# Nanobody mutations against a phosphohistidine phosphatase

The nanobody covered a surface of helices, strands and loops on a phosphohistidine phosphatase from Gammaproteobacteria, where acidic residues and arginines lay among nonpolar side chains. All structures here were modeled, so every effect on binding should be read as a prediction and not a measurement.

Target sequence: MRSLLLFRHGKGKSDWDSDAADLERPLKGKGKRAAKRMGRWLAEAGELPDLALSSPALRARDTLRRAHRAGGWECPVAIRDTLYVFDGEDLLTFLQGFDQPVRRLLLTGHQPALGELVALLAGGGRLRFPTAAMARIDLAIDDWAAVRPGCGELRWLVPPRVLA

Starting nanobody: QVQLVESGGGLVQAGGSLRLSCAASGFTFSNHNMYWYRQAPGKEREWVAAIFSESGNTRYADSVKGRFTISRDNAKNTVYLQMNSLKPEDTAVYYCNVDGIFRGGIWDEYWGQGTQVTVSA

A model of the two together, with the target as the first chain:
Amino acid sequence: MRSLLLFRHGKGKSDWDSDAADLERPLKGKGKRAAKRMGRWLAEAGELPDLALSSPALRARDTLRRAHRAGGWECPVAIRDTLYVFDGEDLLTFLQGFDQPVRRLLLTGHQPALGELVALLAGGGRLRFPTAAMARIDLAIDDWAAVRPGCGELRWLVPPRVLA
Amino acid sequence: QVQLVESGGGLVQAGGSLRLSCAASGFTFSNHNMYWYRQAPGKEREWVAAIFSESGNTRYADSVKGRFTISRDNAKNTVYLQMNSLKPEDTAVYYCNVDGIFRGGIWDEYWGQGTQVTVSA
Repeated sequence: MRSLLLFRHGKGKSDWDSDAADLERPLKGKGKRAAKRMGRWLAEAGELPDLALSSPALRARDTLRRAHRAGGWECPVAIRDTLYVFDGEDLLTFLQGFDQPVRRLLLTGHQPALGELVALLAGGGRLRFPTAAMARIDLAIDDWAAVRPGCGELRWLVPPRVLA
Repeated sequence: QVQLVESGGGLVQAGGSLRLSCAASGFTFSNHNMYWYRQAPGKEREWVAAIFSESGNTRYADSVKGRFTISRDNAKNTVYLQMNSLKPEDTAVYYCNVDGIFRGGIWDEYWGQGTQVTVSA
């Protein structure tokens, strides 16, 4: 069995004036605080990953950095260019190519890709995935290459507002 | 120790060109995305360009797209910014940046000291 944690970046600045600069759109103060809250909560819940990966977008990597720091996480972190995607099928492809023997993997990324991935893995449905929310999916697989639609069970989805 | 050292700045006439270099050391350069930022006097630091380590893809701020080109040489641990058709608005200190270096349980981001670019009318 493998566990997948999904972490949507915190709230970004709303009036960002540059489409080409989306990669570097920063977090709002609210987004920074939510990232810290979720980082502490994940540690307190005993749900920490063995490896945490982030999209290269500033809002995603800053979200993960703040969560990791605030929660005192000890797991390795890395940035992966291929996580800058907005389609759940692209995330599924990423997972199928992930060949490290990691049991609990966290991905920090974007909507609508995260919600679409949950739906693909859990066998359908629609869900809201608010900024800075986390979800855990347990996967009935022994190898990430075996990840496929319908192989997972959504264990929880927690938005930051329920922790306030 | 992680170090980023920018060079190649200077004074240039509008319409001219400069090539900035950033020599990197103390980490596995080929595994990390590299960035250029700039800061004009009295303004906040702004992103200019990025080059991705895995894909080699490049991204640019709207204000420089078509005029600036970011590139890297992994054999020399160096990232470059070719700046063409320079405008007075490009006057700033230019900074090289790397993020996502994980060492000793700590996620770190590093900046160079910067190199001044001045574009005269």

Numbering is sequential along each chain and follows no antibody scheme. Target residues are marked as such, and all others belong to the binder.

In the starting design, CDR2 lay against target L23, P56, R80 and D81, and N33 of CDR1 also hydrogen-bonded to target D81. CDR3 met the helix bearing target R61, L64 and R65, along with the stretch around target V77. Framework residues reached target S18, A21 and E24.

## The CDR2 turn at target D81

Candidate 1 combined H32->Y in CDR1 with E54->D in CDR2 and was expected to leave affinity about the same. Neither histidine nor tyrosine at position 32 held a steady contact with the target. E54 had packed against target R80 and D81 and formed backbone-mediated hydrogen bonds with the latter, despite their like charges. The shorter aspartate kept the packing and a bond to that backbone, and added hydrogen bonds to target T82. Meanwhile, S55 gained a hydrogen bond to target D81 and N33 lost its own. These exchanges may have balanced out, and the starting design remained the running best.

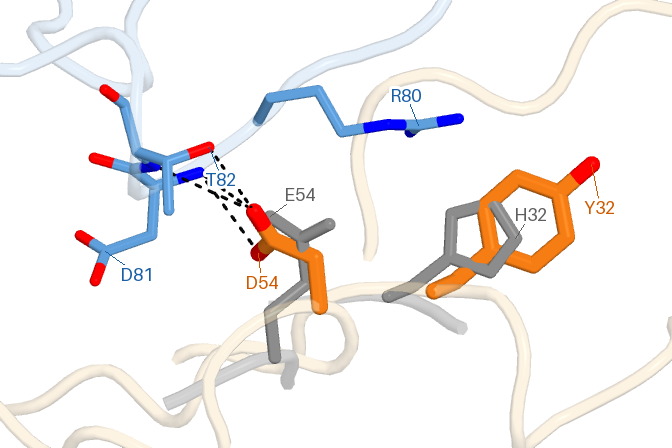
E54->D and H32->Y are shown with target R80, D81 and T82, with old side chains in gray, new ones in orange and target residues in blue. Only one of the repeated predictions is pictured each time, with dashes for its possible hydrogen bonds; the text counts only contacts that most of the models share.

Candidate 2, S55->T in CDR2, was expected to enhance affinity and became the running best. The backbone of S55 had hydrogen-bonded to target D81, whereas threonine only grazed that residue in this model. The contacts did not explain the gain, although a branched side chain could have steadied the turn.

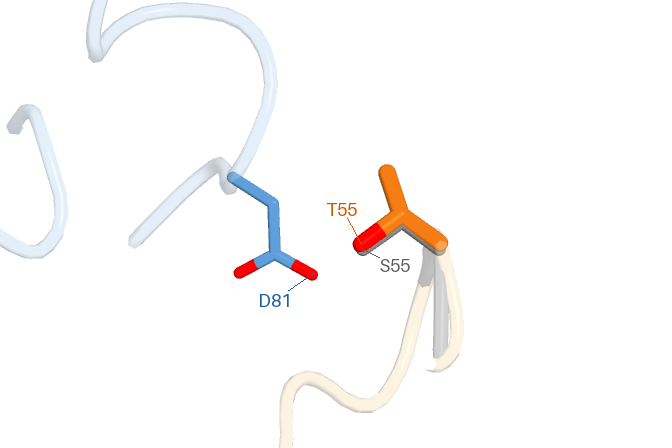
S55->T is shown beside target D81.

## The target helix and the strand beside it

For candidate 3, W107->D in CDR3, the expectation was greatly reduced affinity. Tryptophan had spread its ring across target R61, L64, R65, V77 and I79. The aspartate variant could not be placed reliably on the target, so its contacts were unknown. A small, charged group probably made a poor cover for these aliphatic side chains and arginine stems, even with positive charges nearby. W107 was retained.

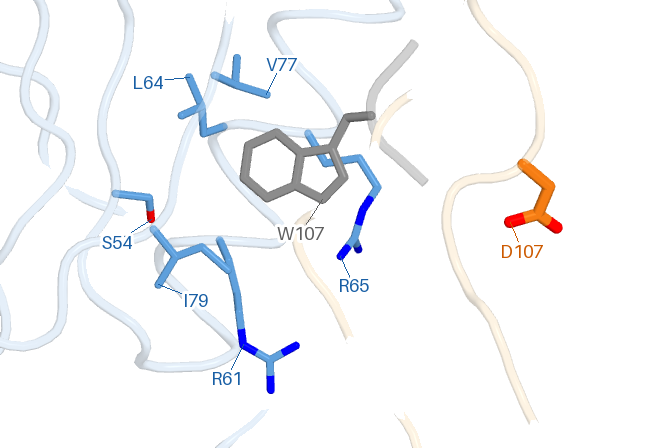
W107->D is laid onto the earlier design's pose, with target S54, R61, L64, R65, V77 and I79.

Candidate 4 carried E54->I in CDR2, which was expected to reduce affinity sharply and was dropped. Glutamate had rested against target R80 and D81 and hydrogen-bonded with the latter. With isoleucine, no dependable binding arrangement emerged. Since aspartate had been tolerated in candidate 1, this position seemed to suit a polar, acidic side chain better than a branched hydrocarbon.

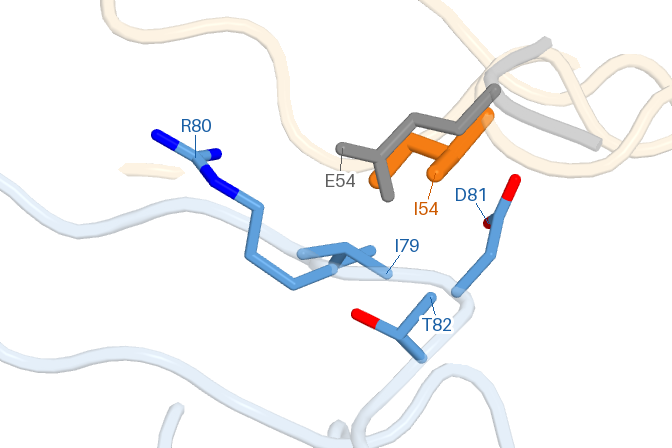
E54->I is superimposed on the earlier design's pose, near target I79, R80, D81 and T82.

## Around target L23, E24 and P56

R59->Y in CDR2, candidate 5, was expected to enhance affinity. Arginine had packed against target L23 alone, while tyrosine kept that contact and also reached target Y84. An aromatic ring plausibly fitted this leucine and tyrosine pair better than a flexible, charged chain did. The running best now carried T55 and Y59.

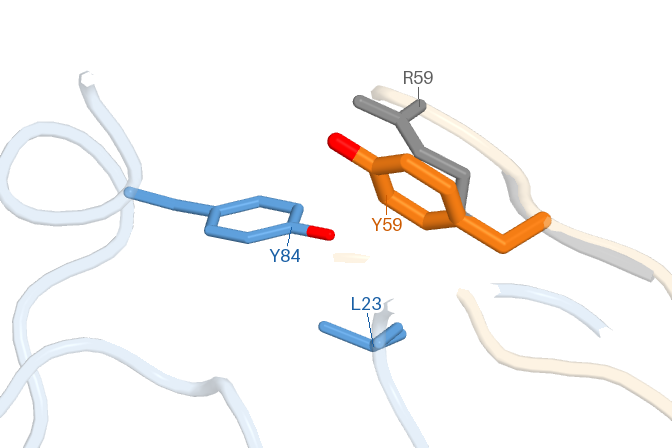
R59->Y is shown with target L23 and Y84.

Candidate 6 paired S53->N in CDR2 with F102->E in CDR3, and together they were expected to reduce affinity. The backbone hydrogen bond from position 53 to target D81 gave way to a marginal contact. Glutamate merely brushed target C75, P76 and V77, where phenylalanine had packed. Elsewhere, D99 gained packing against target R61 and Y59 lost it against target Y84. A charge on a nonpolar patch was a likely cost, but the two mutations were not separated. Neither was kept.

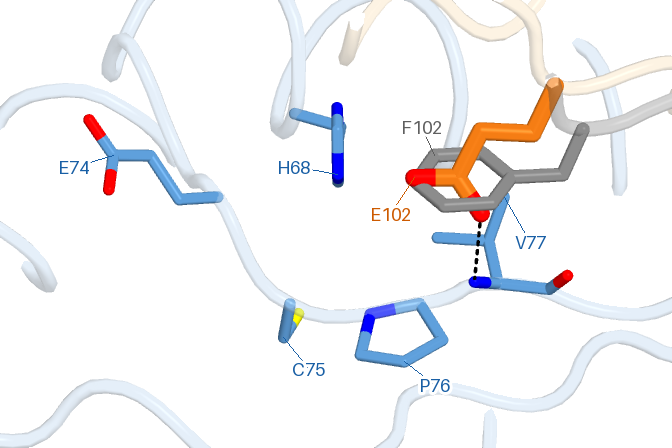
F102->E is shown with target H68, E74, C75, P76 and V77.

With Y35->F in CDR1 and F52->S in CDR2, candidate 7 was expected to reduce affinity greatly. Y35 had only skimmed target E24, P56 and R61, and phenylalanine settled more closely against target E24 and R61. Serine, however, gave up the packing of F52 against target L23, P56 and D81, leaving a faint contact with the aspartate. T55 lost a backbone hydrogen bond to target D81 that was present in the running best, and Y59 again came off target Y84. Lost nonpolar bulk at position 52 was a plausible cause, though not an isolated one. The running best stood.

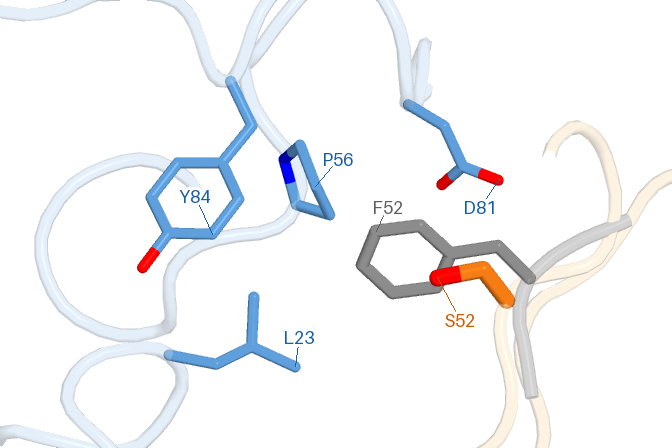
F52->S is shown among target L23, P56, D81 and Y84.

Candidate 8 made Y35->R and F52->L at the same positions and was expected to enhance affinity. In place of tyrosine's glancing contacts, arginine packed against target E24, formed a salt bridge with it and hydrogen-bonded to the backbone of target P56. Leucine kept the packing against target P56 and D81 but not target L23. The new polar contacts may have outweighed the closeness of R35 to the like-charged target R61, although neither mutation could be credited alone. Both joined T55 and Y59 in the running best.

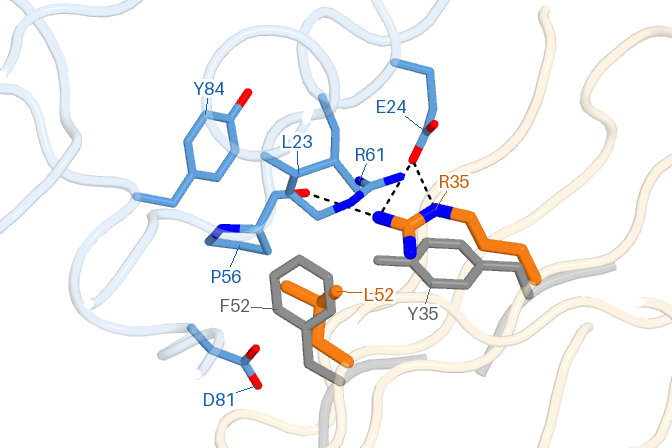
F52->L and Y35->R are shown with target L23, E24, P56, R61, D81 and Y84.

## CDR3 packing and the CDR2 backbone

Expected affinity was essentially unchanged in candidate 9, W107->L. In the running best, tryptophan lay against target R61, L64, R65 and V77. Leucine kept the packing against target R65 and V77 and added a hydrogen bond from its backbone to that arginine, while F102 lost contact with target C75. Set beside the aspartate result, this suggested that nonpolar character mattered more here than the full ring. The running best kept W107.

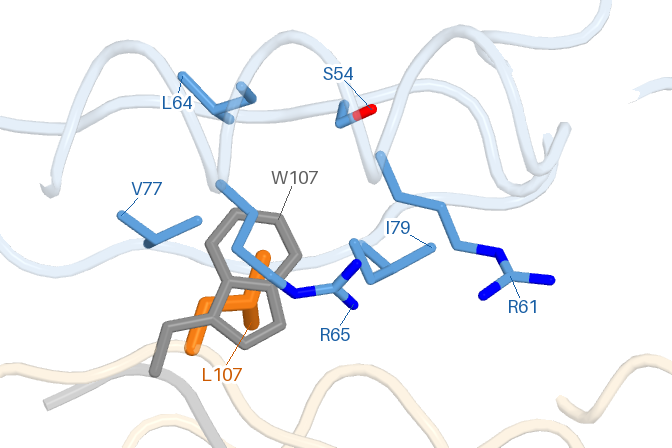
W107->L is shown with target S54, R61, L64, R65, V77 and I79.

Candidate 10, T55->P, was expected to reduce affinity. Threonine's backbone had hydrogen-bonded to target D81, but proline made no lasting contact. Next door, E54 lost its packing and a salt bridge it had by then formed with target R80, along with its bond to the backbone of target D81. S53 gained a hydrogen bond to that aspartate. Unlike serine and threonine, proline lacks a backbone NH and tightly restricts the chain, which probably disturbed the turn. T55 stayed.

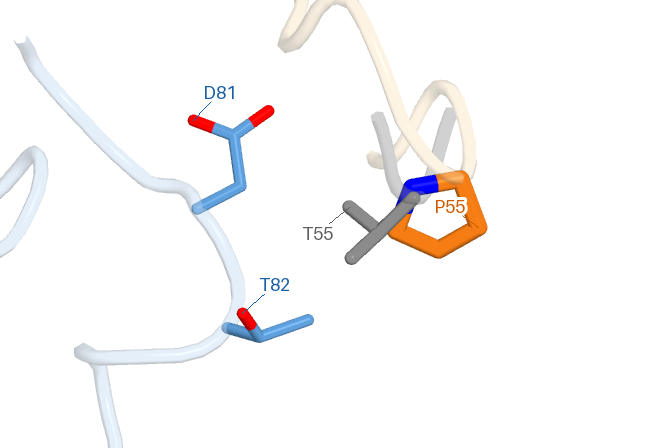
T55->P is shown beside target D81 and T82.

F102->I, in candidate 11, was also expected to reduce affinity and was set aside. Phenylalanine had spanned target H68, C75, P76 and V77, whereas isoleucine reached only the valine. Being nonpolar was apparently not enough at this position, where a broad ring covered more of the surface.

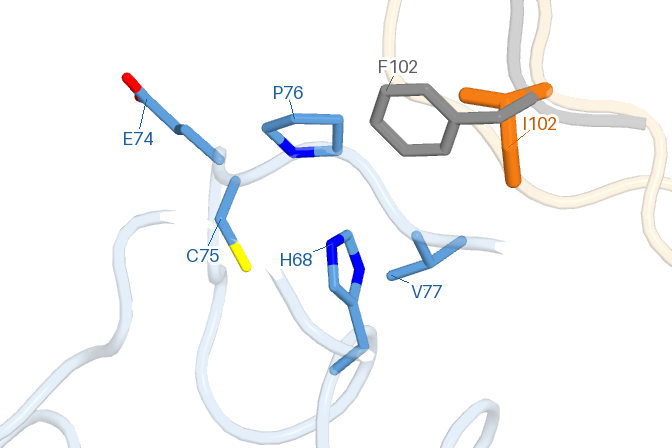
F102->I is shown against target H68, E74, C75, P76 and V77.

## The target arginines and the CDR2 face

Candidate 12 joined Y59->D in CDR2 to D99->G in CDR3, and a large reduction in affinity was expected. Aspartate at position 59 lost tyrosine's packing against target L23 and Y84 and scarcely reached target A21. Glycine removed the salt bridges from D99 to target R61 and R65, leaving only slight contact with the former. E54 also lost its salt bridge to target R80. New packing of L52 against target L23 and a salt bridge from D108 to target R69 apparently did not compensate. Either mutation could have contributed, and both were discarded.

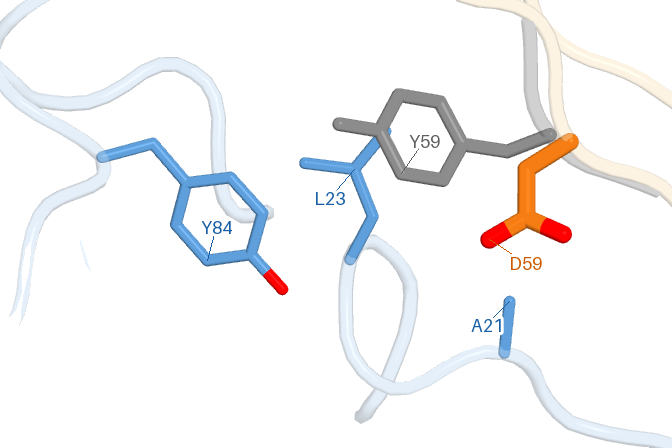
Y59->D is shown with target A21, L23 and Y84.

Candidate 13 carried D99->N alone and was expected to reduce affinity severely. Aspartate had packed against target R61 and paired its charge with target R61 and R65. The asparagine variant gave no trustworthy placement from which to read contacts. Because asparagine is nearly the same size but neutral, the result pointed to a need for negative charge here. D99 was retained.

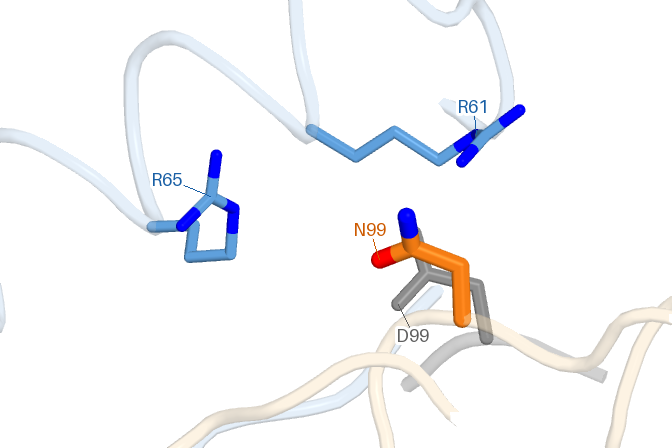
D99->N is laid onto the earlier design's pose, next to target R61 and R65.

Reduced affinity was expected for candidate 14, L52->Q. Leucine had packed against target P56 and D81, and glutamine kept only the latter. R35 also lost its packing against target E24 and its hydrogen bond to the backbone of target P56. A polar amide probably suited the proline ring less well and may have unsettled the nearby arginine. The running best did not change.

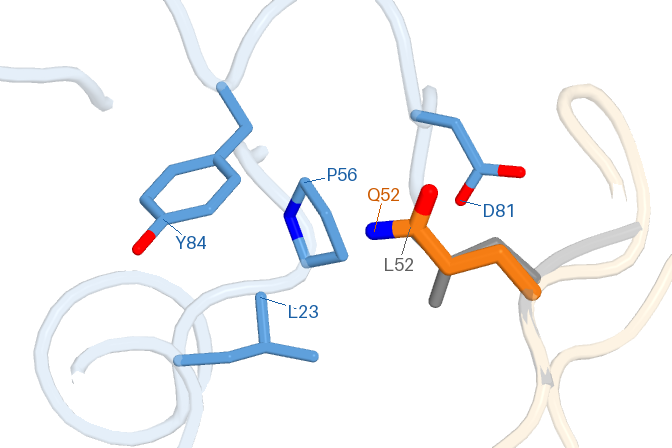
L52->Q is shown among target L23, P56, D81 and Y84.

Candidate 15 combined L52->I with Y59->H and was expected to reduce affinity greatly. Isoleucine held on to target D81 but traded target P56 for L23, and histidine kept target L23 while losing target Y84. S53 lost its backbone hydrogen bond to target D81, and E54 lost both packing and salt bridge with target R80. Modest changes of shape thus seemed to spread through CDR2, though the share of each mutation was unknown. Neither was carried forward.

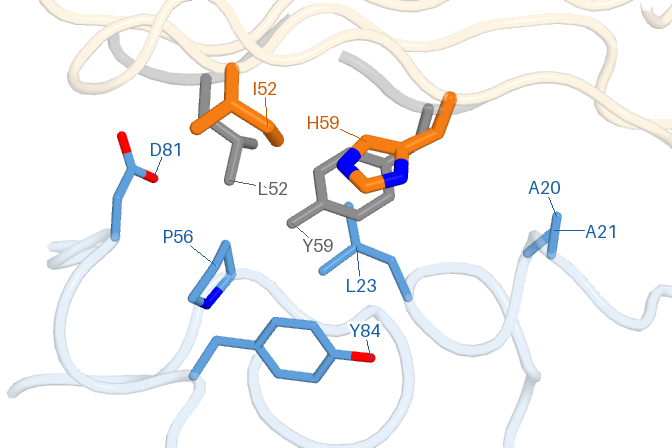
L52->I and Y59->H are shown with target A20, A21, L23, P56, D81 and Y84.

## The whole interface

The overall best was candidate 8, carrying Y35->R, F52->L, S55->T and R59->Y. It was expected to enhance affinity greatly over the starting design, and its interface was modeled with confidence.

Final nanobody: QVQLVESGGGLVQAGGSLRLSCAASGFTFSNHNMRWYRQAPGKEREWVAAILSETGNTYYADSVKGRFTISRDNAKNTVYLQMNSLKPEDTAVYYCNVDGIFRGGIWDEYWGQGTQVTVSA

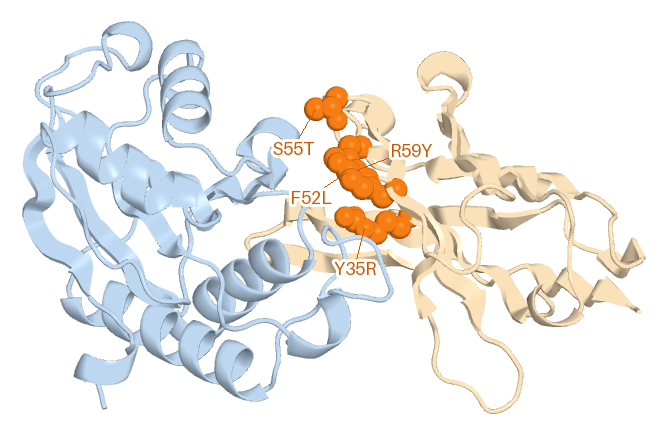
The final complex is shown with the target in pale blue, the binder in pale orange and the side chains that differ from the start as orange spheres.

In CDR3, the predictions favored a negative charge at position 99 facing target R61 and R65, a broad aromatic ring at 102 over target H68 and C75 to V77, and a nonpolar side chain at 107, where tryptophan and leucine fared alike. Around target E24 and P56 they favored arginine at 35 together with leucine at 52, while tyrosine at 59 bridged target L23 and Y84. At target R80 and D81 they favored a turn able to make backbone hydrogen bonds, with serine at 53, an acidic residue at 54 and threonine at 55.

The predictions argued against neutralizing position 99, and against aspartate at 107, isoleucine at 54 or 102, proline at 55 and glutamine at 52. Serine or isoleucine at 52, aspartate or histidine at 59, and glutamate at 102 also looked unfavorable, with less certainty because each was tried only alongside another mutation.